The starting design is a nanobody modelled against RelE, an addiction module toxin from Alphaproteobacteria. Its CDR2, CDR3 and part of its framework lie across the target's strands, while CDR1 meets a neighbouring loop and acidic CDR3 residues reach toward target arginines. Every structure and binding outcome here comes from prediction, not measurement.

Target sequence: MPEVVFGPAARVEIAEAAAWYEARRAGLGEAFVAEIDHIVGRMKSNSRQFPVLHRGIRRALLRHFPYGLFFLIHPDVIHVLACFHSSRDPRGWRERG

Starting nanobody: QVQLVESGGGLVQAGGSLRLSCAASGRTVSDNAMGWFRQAPGKEREFVAVVSGSSIIIDYAHSVKGRFTISRDNAKNTVYLQMNSLKPEDTAVYYCAVYDDDDDGDTIIYWGQGTQVTVSS

Structure prediction before any mutation:
């Protein structure tokens, strides 16, 4: 199973989101991180279950939080690049080449 | 399919700067994520930086964050890596990468031939 690595930007974004949720209600930040951990397990099992957003970049949506994880598949590593709130999600803006 | 040609490598003293370029040809890659990897002698090829087609998603390896800047010019079909505050441990062959998907949804990575960067103390 491939290793899942979080880049610096993704780590900061996850930490900030978790802290924001924990400030709203005790335990909510832990629930956010638990969903991230669950997605990591799914990535290790079958990263292709997550749809391609932009050529090469895939998106895994959290079930109970309006966030997505954005990642690339490298030969031996799954690299999580970003964790964006849906308001920052490029899904709503289509790029044209 | 797509051909990638890196340039800008060379010999530089520690603390110096270099700018790498990677021009893509054969087709437009403005919708594709592009990135840089590097491989030092005796080590595995490692991720350095990546930028999405729109430049909304950008990430760096921890070892280069704050010193390296990835950018792209879609009009020139080109990705760049500005490398500042270079250290001897940055010595490597730097490879350009373009991410794509085949018809089955599997990730394909197109690689350049690489450009040597040597940082002397």
């Amino acid at each position: 199973m491939p290793e899942v690595v979080f880049g610096p930007a993704a780590r900061v974004e996850i930490a900030e989101a978790a802290a924001w949720y924990e400030a709203r209600r005790a335990g909510l930040g832990e629930a956010f991180v638990a969903e991230i951990d669950h997605i990591v397990g799914r990535m290790k099992s079958n990263s292709r279950q997550f749809p391609v957003l932009h050529r090469g970049i895939r998106r895994a949506l959290l079930r109970h939080f309006p966030y997505g994880l954005f990642f690339l598949i490298h030969p031996d590593v799954i690299h999580v690049l970003a964790c964006f709130h849906s308001s920052r999600d490029p899904r709503g803006w289509r790029e044209r080449g | 399919q797509v051909q990638l040609v890196e340039s800008g490598g060379g010999l530089v003293q520690a603390g110096g700067s270099l700018r790498l370029s990677c021009a893509a040809s054969g087709r437009t890659v403005s919708d594709n994520a592009m990135g840089w990897f590097r491989q030092a002698p005796g080590k595995e090829r490692e991720f350095v930086a990546v930028v999405s087609g729109s430049s909304i998603i950008i990430d760096y390896a921890h070892s280069v964050k704050g010193r390296f800047t990835i950018s792209r010019d879609n009009a020139k079909n080109t990705v760049y890596l500005q490398m500042n505050s270079l250290k001897p441990e940055d010595t490597a062959v730097y490879y350009c990468a373009v991410y794509d998907d085949d018809d089955d949804g599997d990730t394909i990575i197109y690689w350049g031939q690489g450009t040597q960067v040597t940082v002397s103390s």

Residues are numbered sequentially along each chain, not by an antibody scheme. Each design is made from the best one so far, called the baseline, and compared with it.

## Ser30His + Ile57Glu

Q: Binder Ser30 in CDR1 has no steady target contact, while binder Ile57 in CDR2 rests against the target's Ile57, Phe70 and Leu81. Does Ser30His + Ile57Glu reduce predicted binding?

A: Yes, it reduces it greatly, and both substitutions are dropped. The nanobody can no longer be placed with confidence. Pushing a charge into a hydrophobic patch is a likely cause, though the two substitutions are not tested separately.

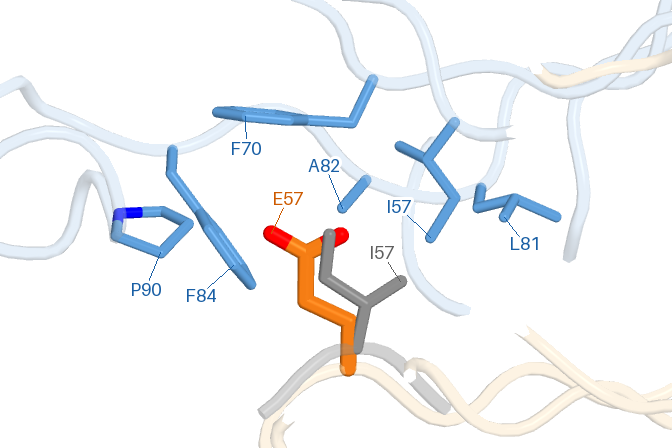
Ile57Glu overlaid on the baseline pose, with the old side chain gray, the new one orange, and target residues including Ile57, Phe70 and Leu81 blue. Only one of the repeated predictions is pictured each time, with dashes for its possible hydrogen bonds; the text goes by what most predictions agree on, which may be fewer bonds.

## Asp106Leu

Q: Binder Asp106 in CDR3 lies against Arg48, on a target helix, and forms a salt bridge with it. Does Asp106Leu compromise predicted recognition of the target?

A: No, modelled recognition is essentially unaffected, and the baseline stays. Leucine still touches Arg48, but the salt bridge goes, as does a hydrogen bond from binder Tyr99 to target His74. The charge here appears dispensable.

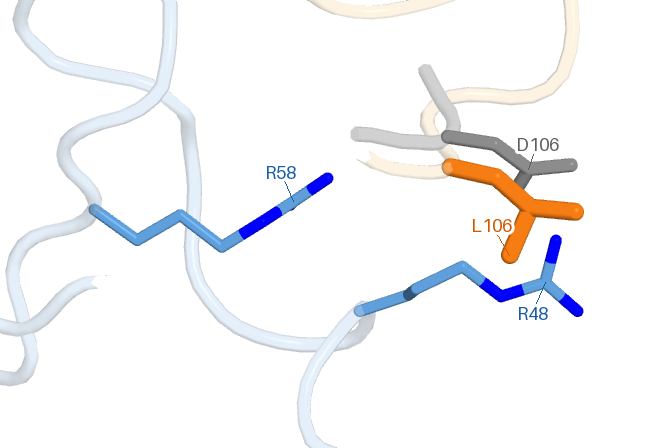
Asp106Leu beside target Arg48 and Arg58.

## Ile57Leu

Q: Binder Ile57 sits on the hydrophobic patch of target Ile57, Phe70 and Leu81. Does the Ile57Leu variant gain or lose predicted affinity?

A: Neither; predicted affinity is about the same, so the baseline stands. Leucine keeps those contacts and adds target Phe84. Elsewhere, binder Ala33 gains target Leu72, binder Ile56 gains target Phe84 and Trp93, and binder Asp59 loses target Leu81. The patch seems to accept either isomer.

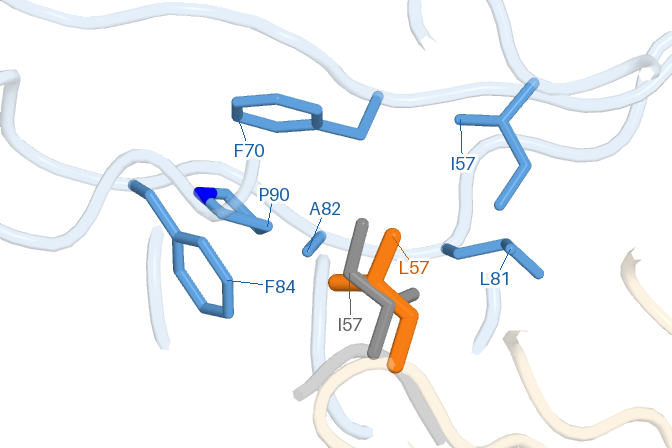
Ile57Leu among target Ile57, Phe70, Leu81 and Phe84.

## Tyr99Met

Q: Binder Tyr99 in CDR3 presses against target strand residues Leu72 and His74, hydrogen-bonding to the histidine. Does Tyr99Met reduce predicted binding?

A: Yes, it reduces it sharply, and tyrosine stays. No reliable pose emerges. Methionine is hydrophobic but has neither ring nor hydroxyl, which suggests that one or both matter here.

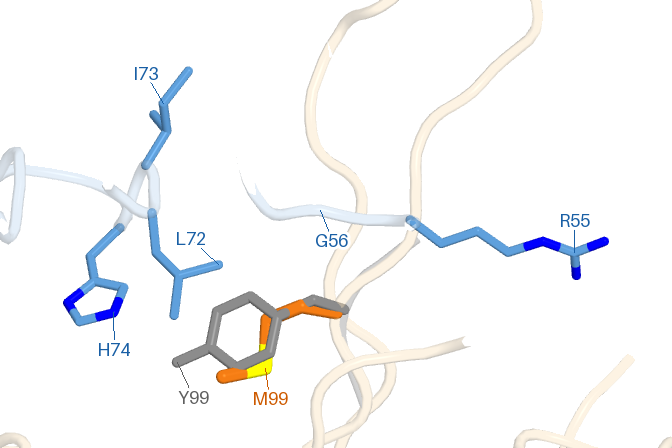
Tyr99Met overlaid on the baseline pose near target Leu72, Ile73 and His74.

## Asn32Trp

Q: Binder Asn32 in CDR1 leans on Arg55 in a target loop. Does Asn32Trp compromise modelled recognition?

A: No, recognition is predicted to hold, and the baseline is unchanged. Tryptophan also leans on Arg55, and binder Ile56 picks up target Phe84. There is apparently room for a large ring, but little reward for it.

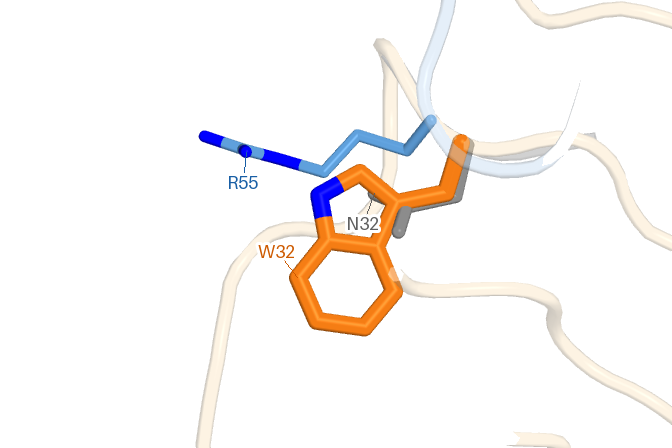
Asn32Trp beside target Arg55.

## Asp101Glu

Q: Binder Asp101 in CDR3 touches target Val52, hydrogen-bonds to the backbone of target Gly56 and forms a salt bridge with target Arg58. Does the Asp101Glu variant gain or lose predicted affinity?

A: It gains predicted affinity and becomes the baseline. Glutamate keeps the Val52 and Gly56 contacts and now lies against target Arg55, although the Arg58 salt bridge is gone. Its extra methylene may let it fit this target loop more comfortably.

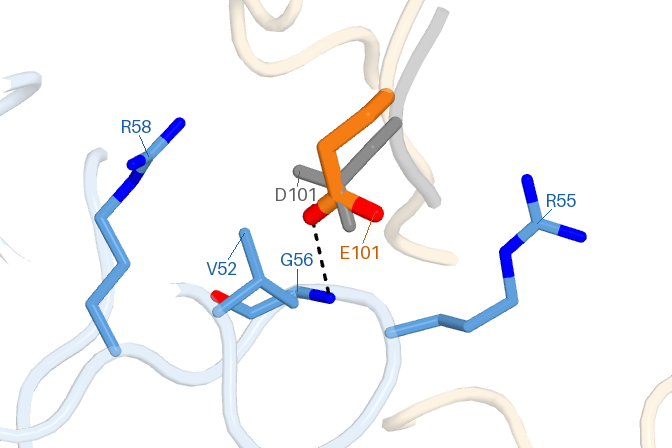
Asp101Glu with target Val52, Arg55, Gly56 and Arg58.

## Asp106Trp

Q: Binder Asp106 still rests on target Arg48 and pairs with its charge. Does Asp106Trp reduce predicted binding?

A: Yes, by a wide margin, so aspartate remains. The complex has no trustworthy pose. Since leucine removes the same charge harmlessly, tryptophan's bulk is the likelier problem.

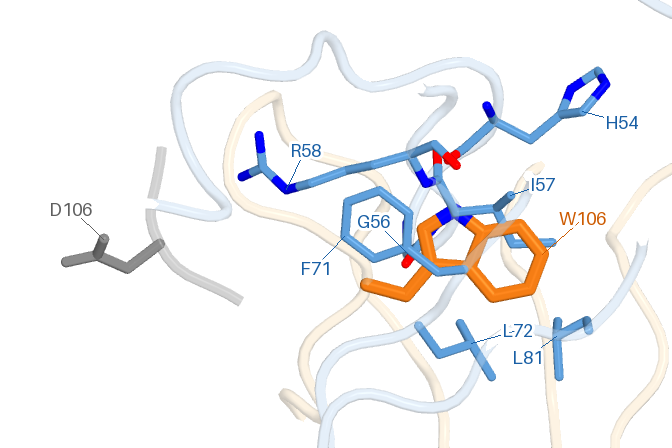
Asp106Trp overlaid on the baseline pose, with target residues including Ile57, Arg58 and Leu72.

## Ile57Leu on the Asp101Glu baseline

Q: In the present baseline, binder Ile57 contacts target Ile57, Phe70, Leu81 and Phe84. Does Ile57Leu compromise predicted recognition in this setting?

A: No, predicted recognition improves, and Ile57Leu joins Asp101Glu in the baseline. Leucine keeps these partners except Leu81, so the contacts do not explain the gain. The same substitution is neutral in the starting design, suggesting that its value depends on the rest of the interface.

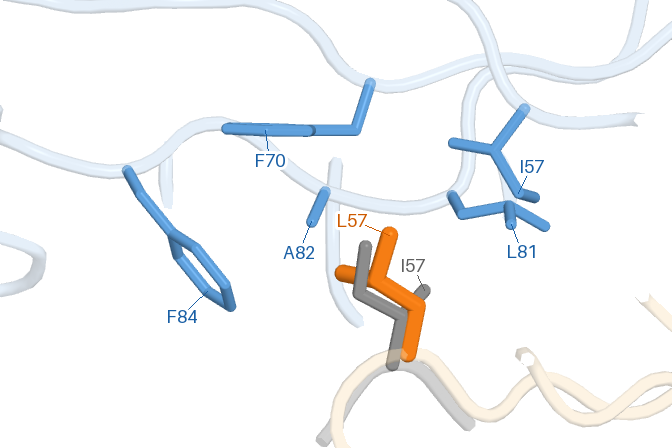
Ile57Leu with target Ile57, Phe70, Leu81 and Phe84.

## Asn32Val

Q: Binder Asn32 continues to touch target Arg55. Does the Asn32Val variant gain or lose predicted affinity?

A: It loses a great deal of predicted affinity and is set aside. Its placement on the target is uncertain. Because tryptophan is tolerated, neither excess size nor loss of the amide is a good explanation. Valine branches right beside the backbone, which may distort CDR1.

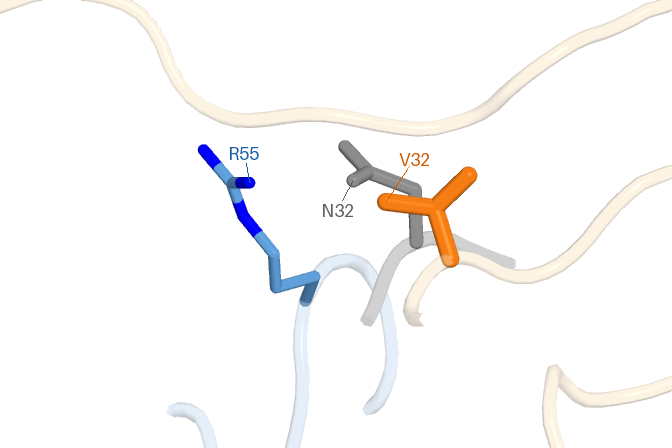
Asn32Val beside target Arg55.

## Ser54Asp + Gly105Asp

Q: Binder Ser54 in CDR2 only grazes target His54, and binder Gly105 in CDR3 hydrogen-bonds through its backbone to target Arg58. Does Ser54Asp + Gly105Asp reduce predicted binding?

A: No, it increases it, and both substitutions enter the baseline. Asp54 settles against His54, while Asp105 keeps the backbone bond and adds a salt bridge to Arg58. Binder Asp31 also gains a salt bridge with target Arg91. Added negative charge plausibly suits this arginine-rich surface, but neither substitution can be credited alone.

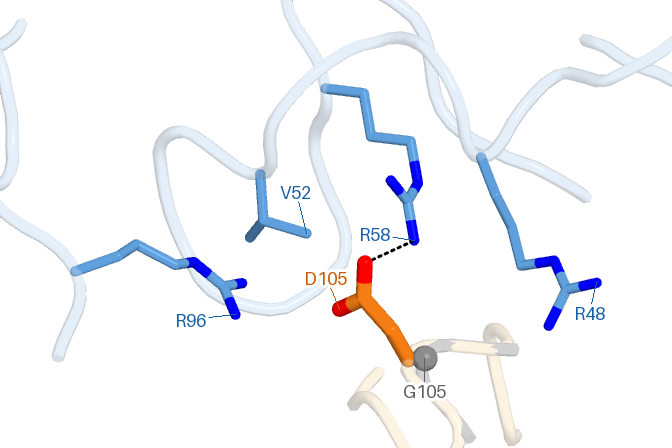
Gly105Asp with target Arg48, Val52, Arg58 and Arg96.

## Asp104Asn

Q: Binder Asp104 in CDR3 uses its backbone to hydrogen-bond to target Arg48. Does Asp104Asn compromise modelled recognition?

A: No, modelled recognition is much the same, and the baseline keeps aspartate. The backbone bond survives, though binder Asp31 loses its salt bridge with target Arg91. A main-chain contact presumably depends little on the side chain's charge.

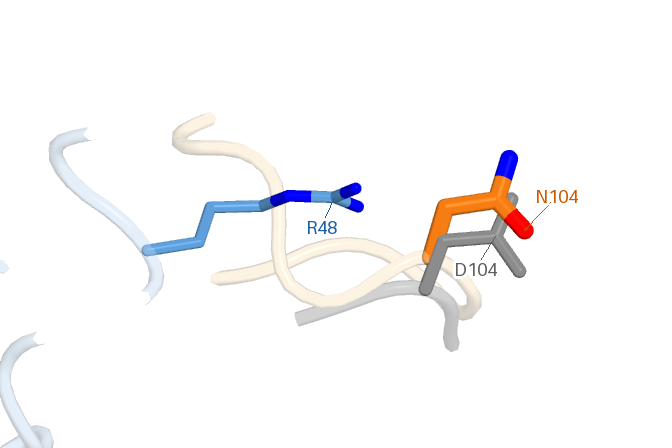
Asp104Asn beside target Arg48.

## Asp106Asn

Q: Binder Asp106 meets target Arg48 through close contact and a salt bridge. Does the Asp106Asn variant gain or lose predicted affinity?

A: Neither; predicted affinity is about level, and the substitution is not carried forward. Asparagine stays against Arg48, with a hydrogen bond replacing the salt bridge. Together with leucine and tryptophan, this suggests that size matters more than charge here.

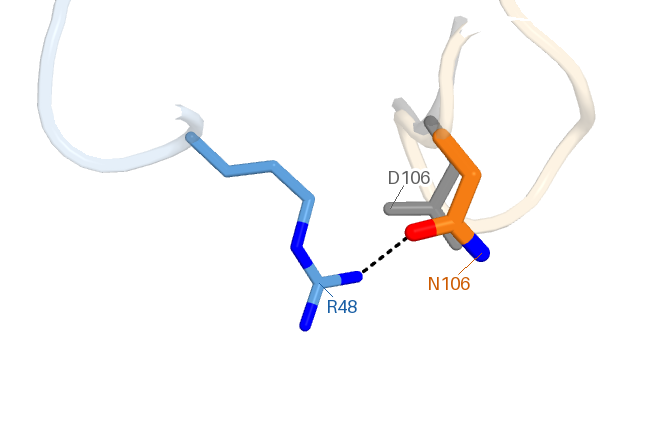
Asp106Asn beside target Arg48.

## Tyr99Asp

Q: Binder Tyr99 covers target Leu72 and His74 and hydrogen-bonds to the latter. Does Tyr99Asp reduce predicted binding?

A: Yes, it reduces it severely, and the baseline stands. No dependable arrangement of the complex is found. With both a flexible hydrophobic residue and a short acid failing, tyrosine's combination of reach, flat surface and hydrogen bonding looks important.

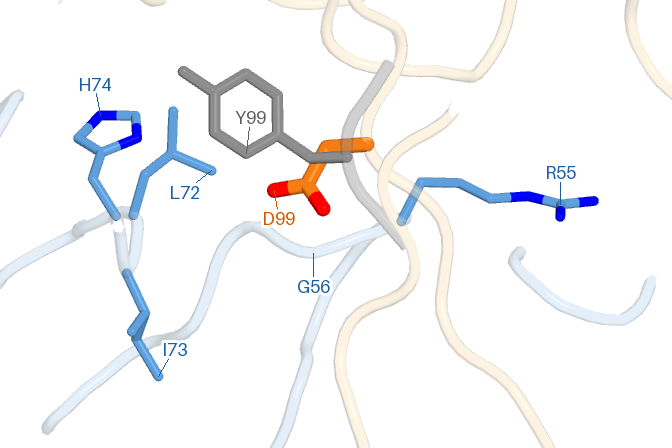
Tyr99Asp near target Leu72, Ile73 and His74.

## Ser52Tyr

Q: Binder Ser52 in CDR2 just brushes target loop residues His54 and Ile57. Does Ser52Tyr compromise predicted recognition?

A: Yes, predicted recognition is badly compromised, so serine stays. Tyrosine lies against target Ile57 and Trp93. Binder Asp31 and Asp59 gain contacts with target His54 and Gly7 respectively, and binder Glu101 hydrogen-bonds to the backbone of target Arg55. However, binder Asp31 and Ala33 lose their backbone-to-backbone hydrogen bonds with Arg55, and Asp31 loses its salt bridge with target Arg91. The ring may wedge CDR1 out of register, costing more than the new contacts repay.

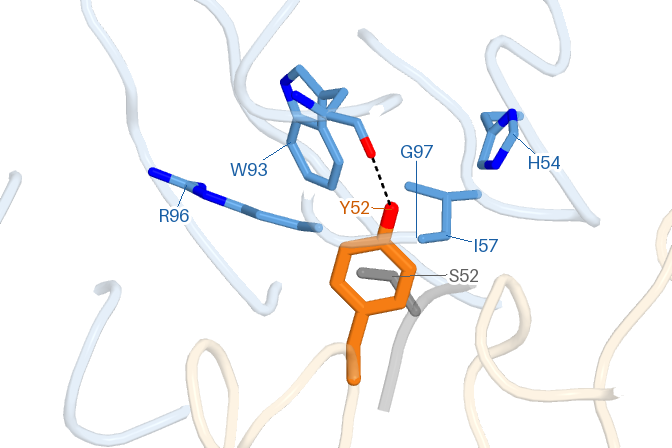
Ser52Tyr with target His54, Ile57 and Trp93.

## Val50Gln

Q: Binder Val50 in CDR2 nestles against Leu72 and Leu81 on the target's strands. Does the Val50Gln variant gain or lose predicted affinity?

A: It loses predicted affinity heavily and is discarded. The model cannot settle on a convincing pose. A longer, polar side chain probably fits poorly against leucines, which offer its amide no hydrogen-bond partner.

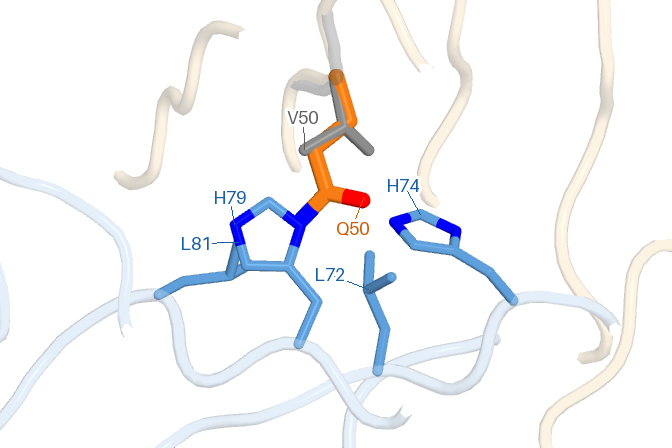
Val50Gln overlaid on the baseline pose near target Leu72, His74, His79 and Leu81.

## Ser52Arg

Q: Binder Ser52 makes only glancing contact with target His54 and Ile57. Does Ser52Arg reduce predicted binding?

A: Yes, it reduces it greatly, and the baseline is retained. There is no reliable pose from which to read contacts. As tyrosine also fails, limited space is the simplest inference, and positive charge near target arginines may add to the cost.

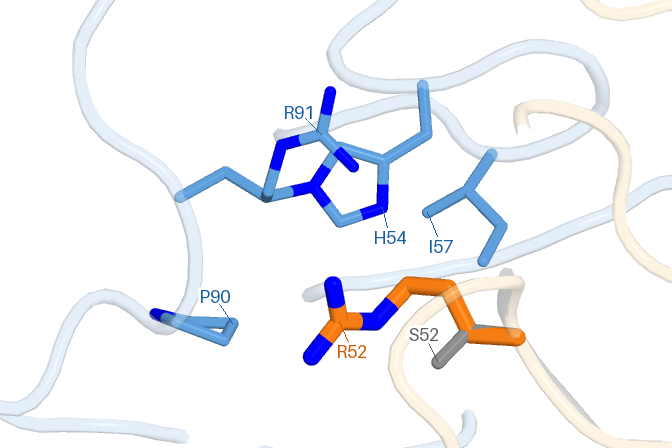
Ser52Arg overlaid on the baseline pose near target His54, Ile57, Pro90 and Arg91.

## The resulting design

The best design overall carries Ser54Asp + Ile57Leu + Asp101Glu + Gly105Asp. It is predicted to bind far better than the starting nanobody, with moderate confidence in the modelled interface.

Final nanobody: QVQLVESGGGLVQAGGSLRLSCAASGRTVSDNAMGWFRQAPGKEREFVAVVSGDSILIDYAHSVKGRFTISRDNAKNTVYLQMNSLKPEDTAVYYCAVYDEDDDDDTIIYWGQGTQVTVSS

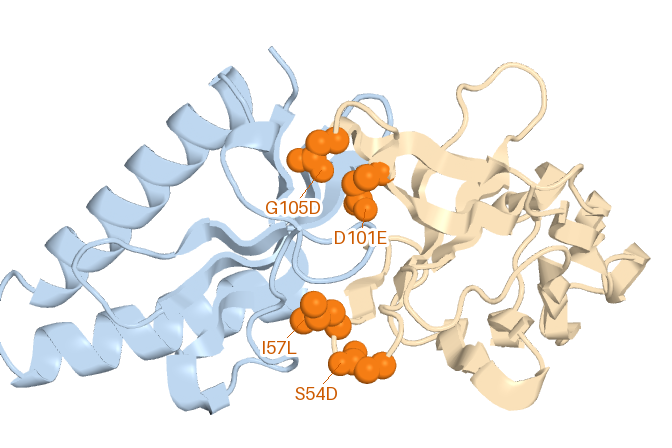
The whole final complex, with the target pale blue, the binder pale orange and the side chains that differ from the start as orange spheres.

## What this target wants

The predictions favor a hydrophobic centre on the target's strands. Binder Val50 covers target Leu72 and Leu81, binder Tyr99 supplies a ring and a hydrogen bond at target His74, and an aliphatic residue at binder position 57, preferably leucine in this setting, meets target Ile57, Phe70 and Phe84. Binder framework residues Phe37 and Phe47 also contact target His74, though neither is varied.

Around that centre, they favor acidic binder residues: glutamate at 101, and aspartates at 54 and 105, tested only as a pair. Charge appears optional at 104 and 106. The backbone pairing of binder Asp31 and Ala33 with target Arg55 seems worth preserving, along with a small residue at binder position 52.

On the binder, the predictions argue against replacing Tyr99, bulk at 52, tryptophan at 106, valine at 32, a polar side chain at 50 and, less certainly, a charge at 57.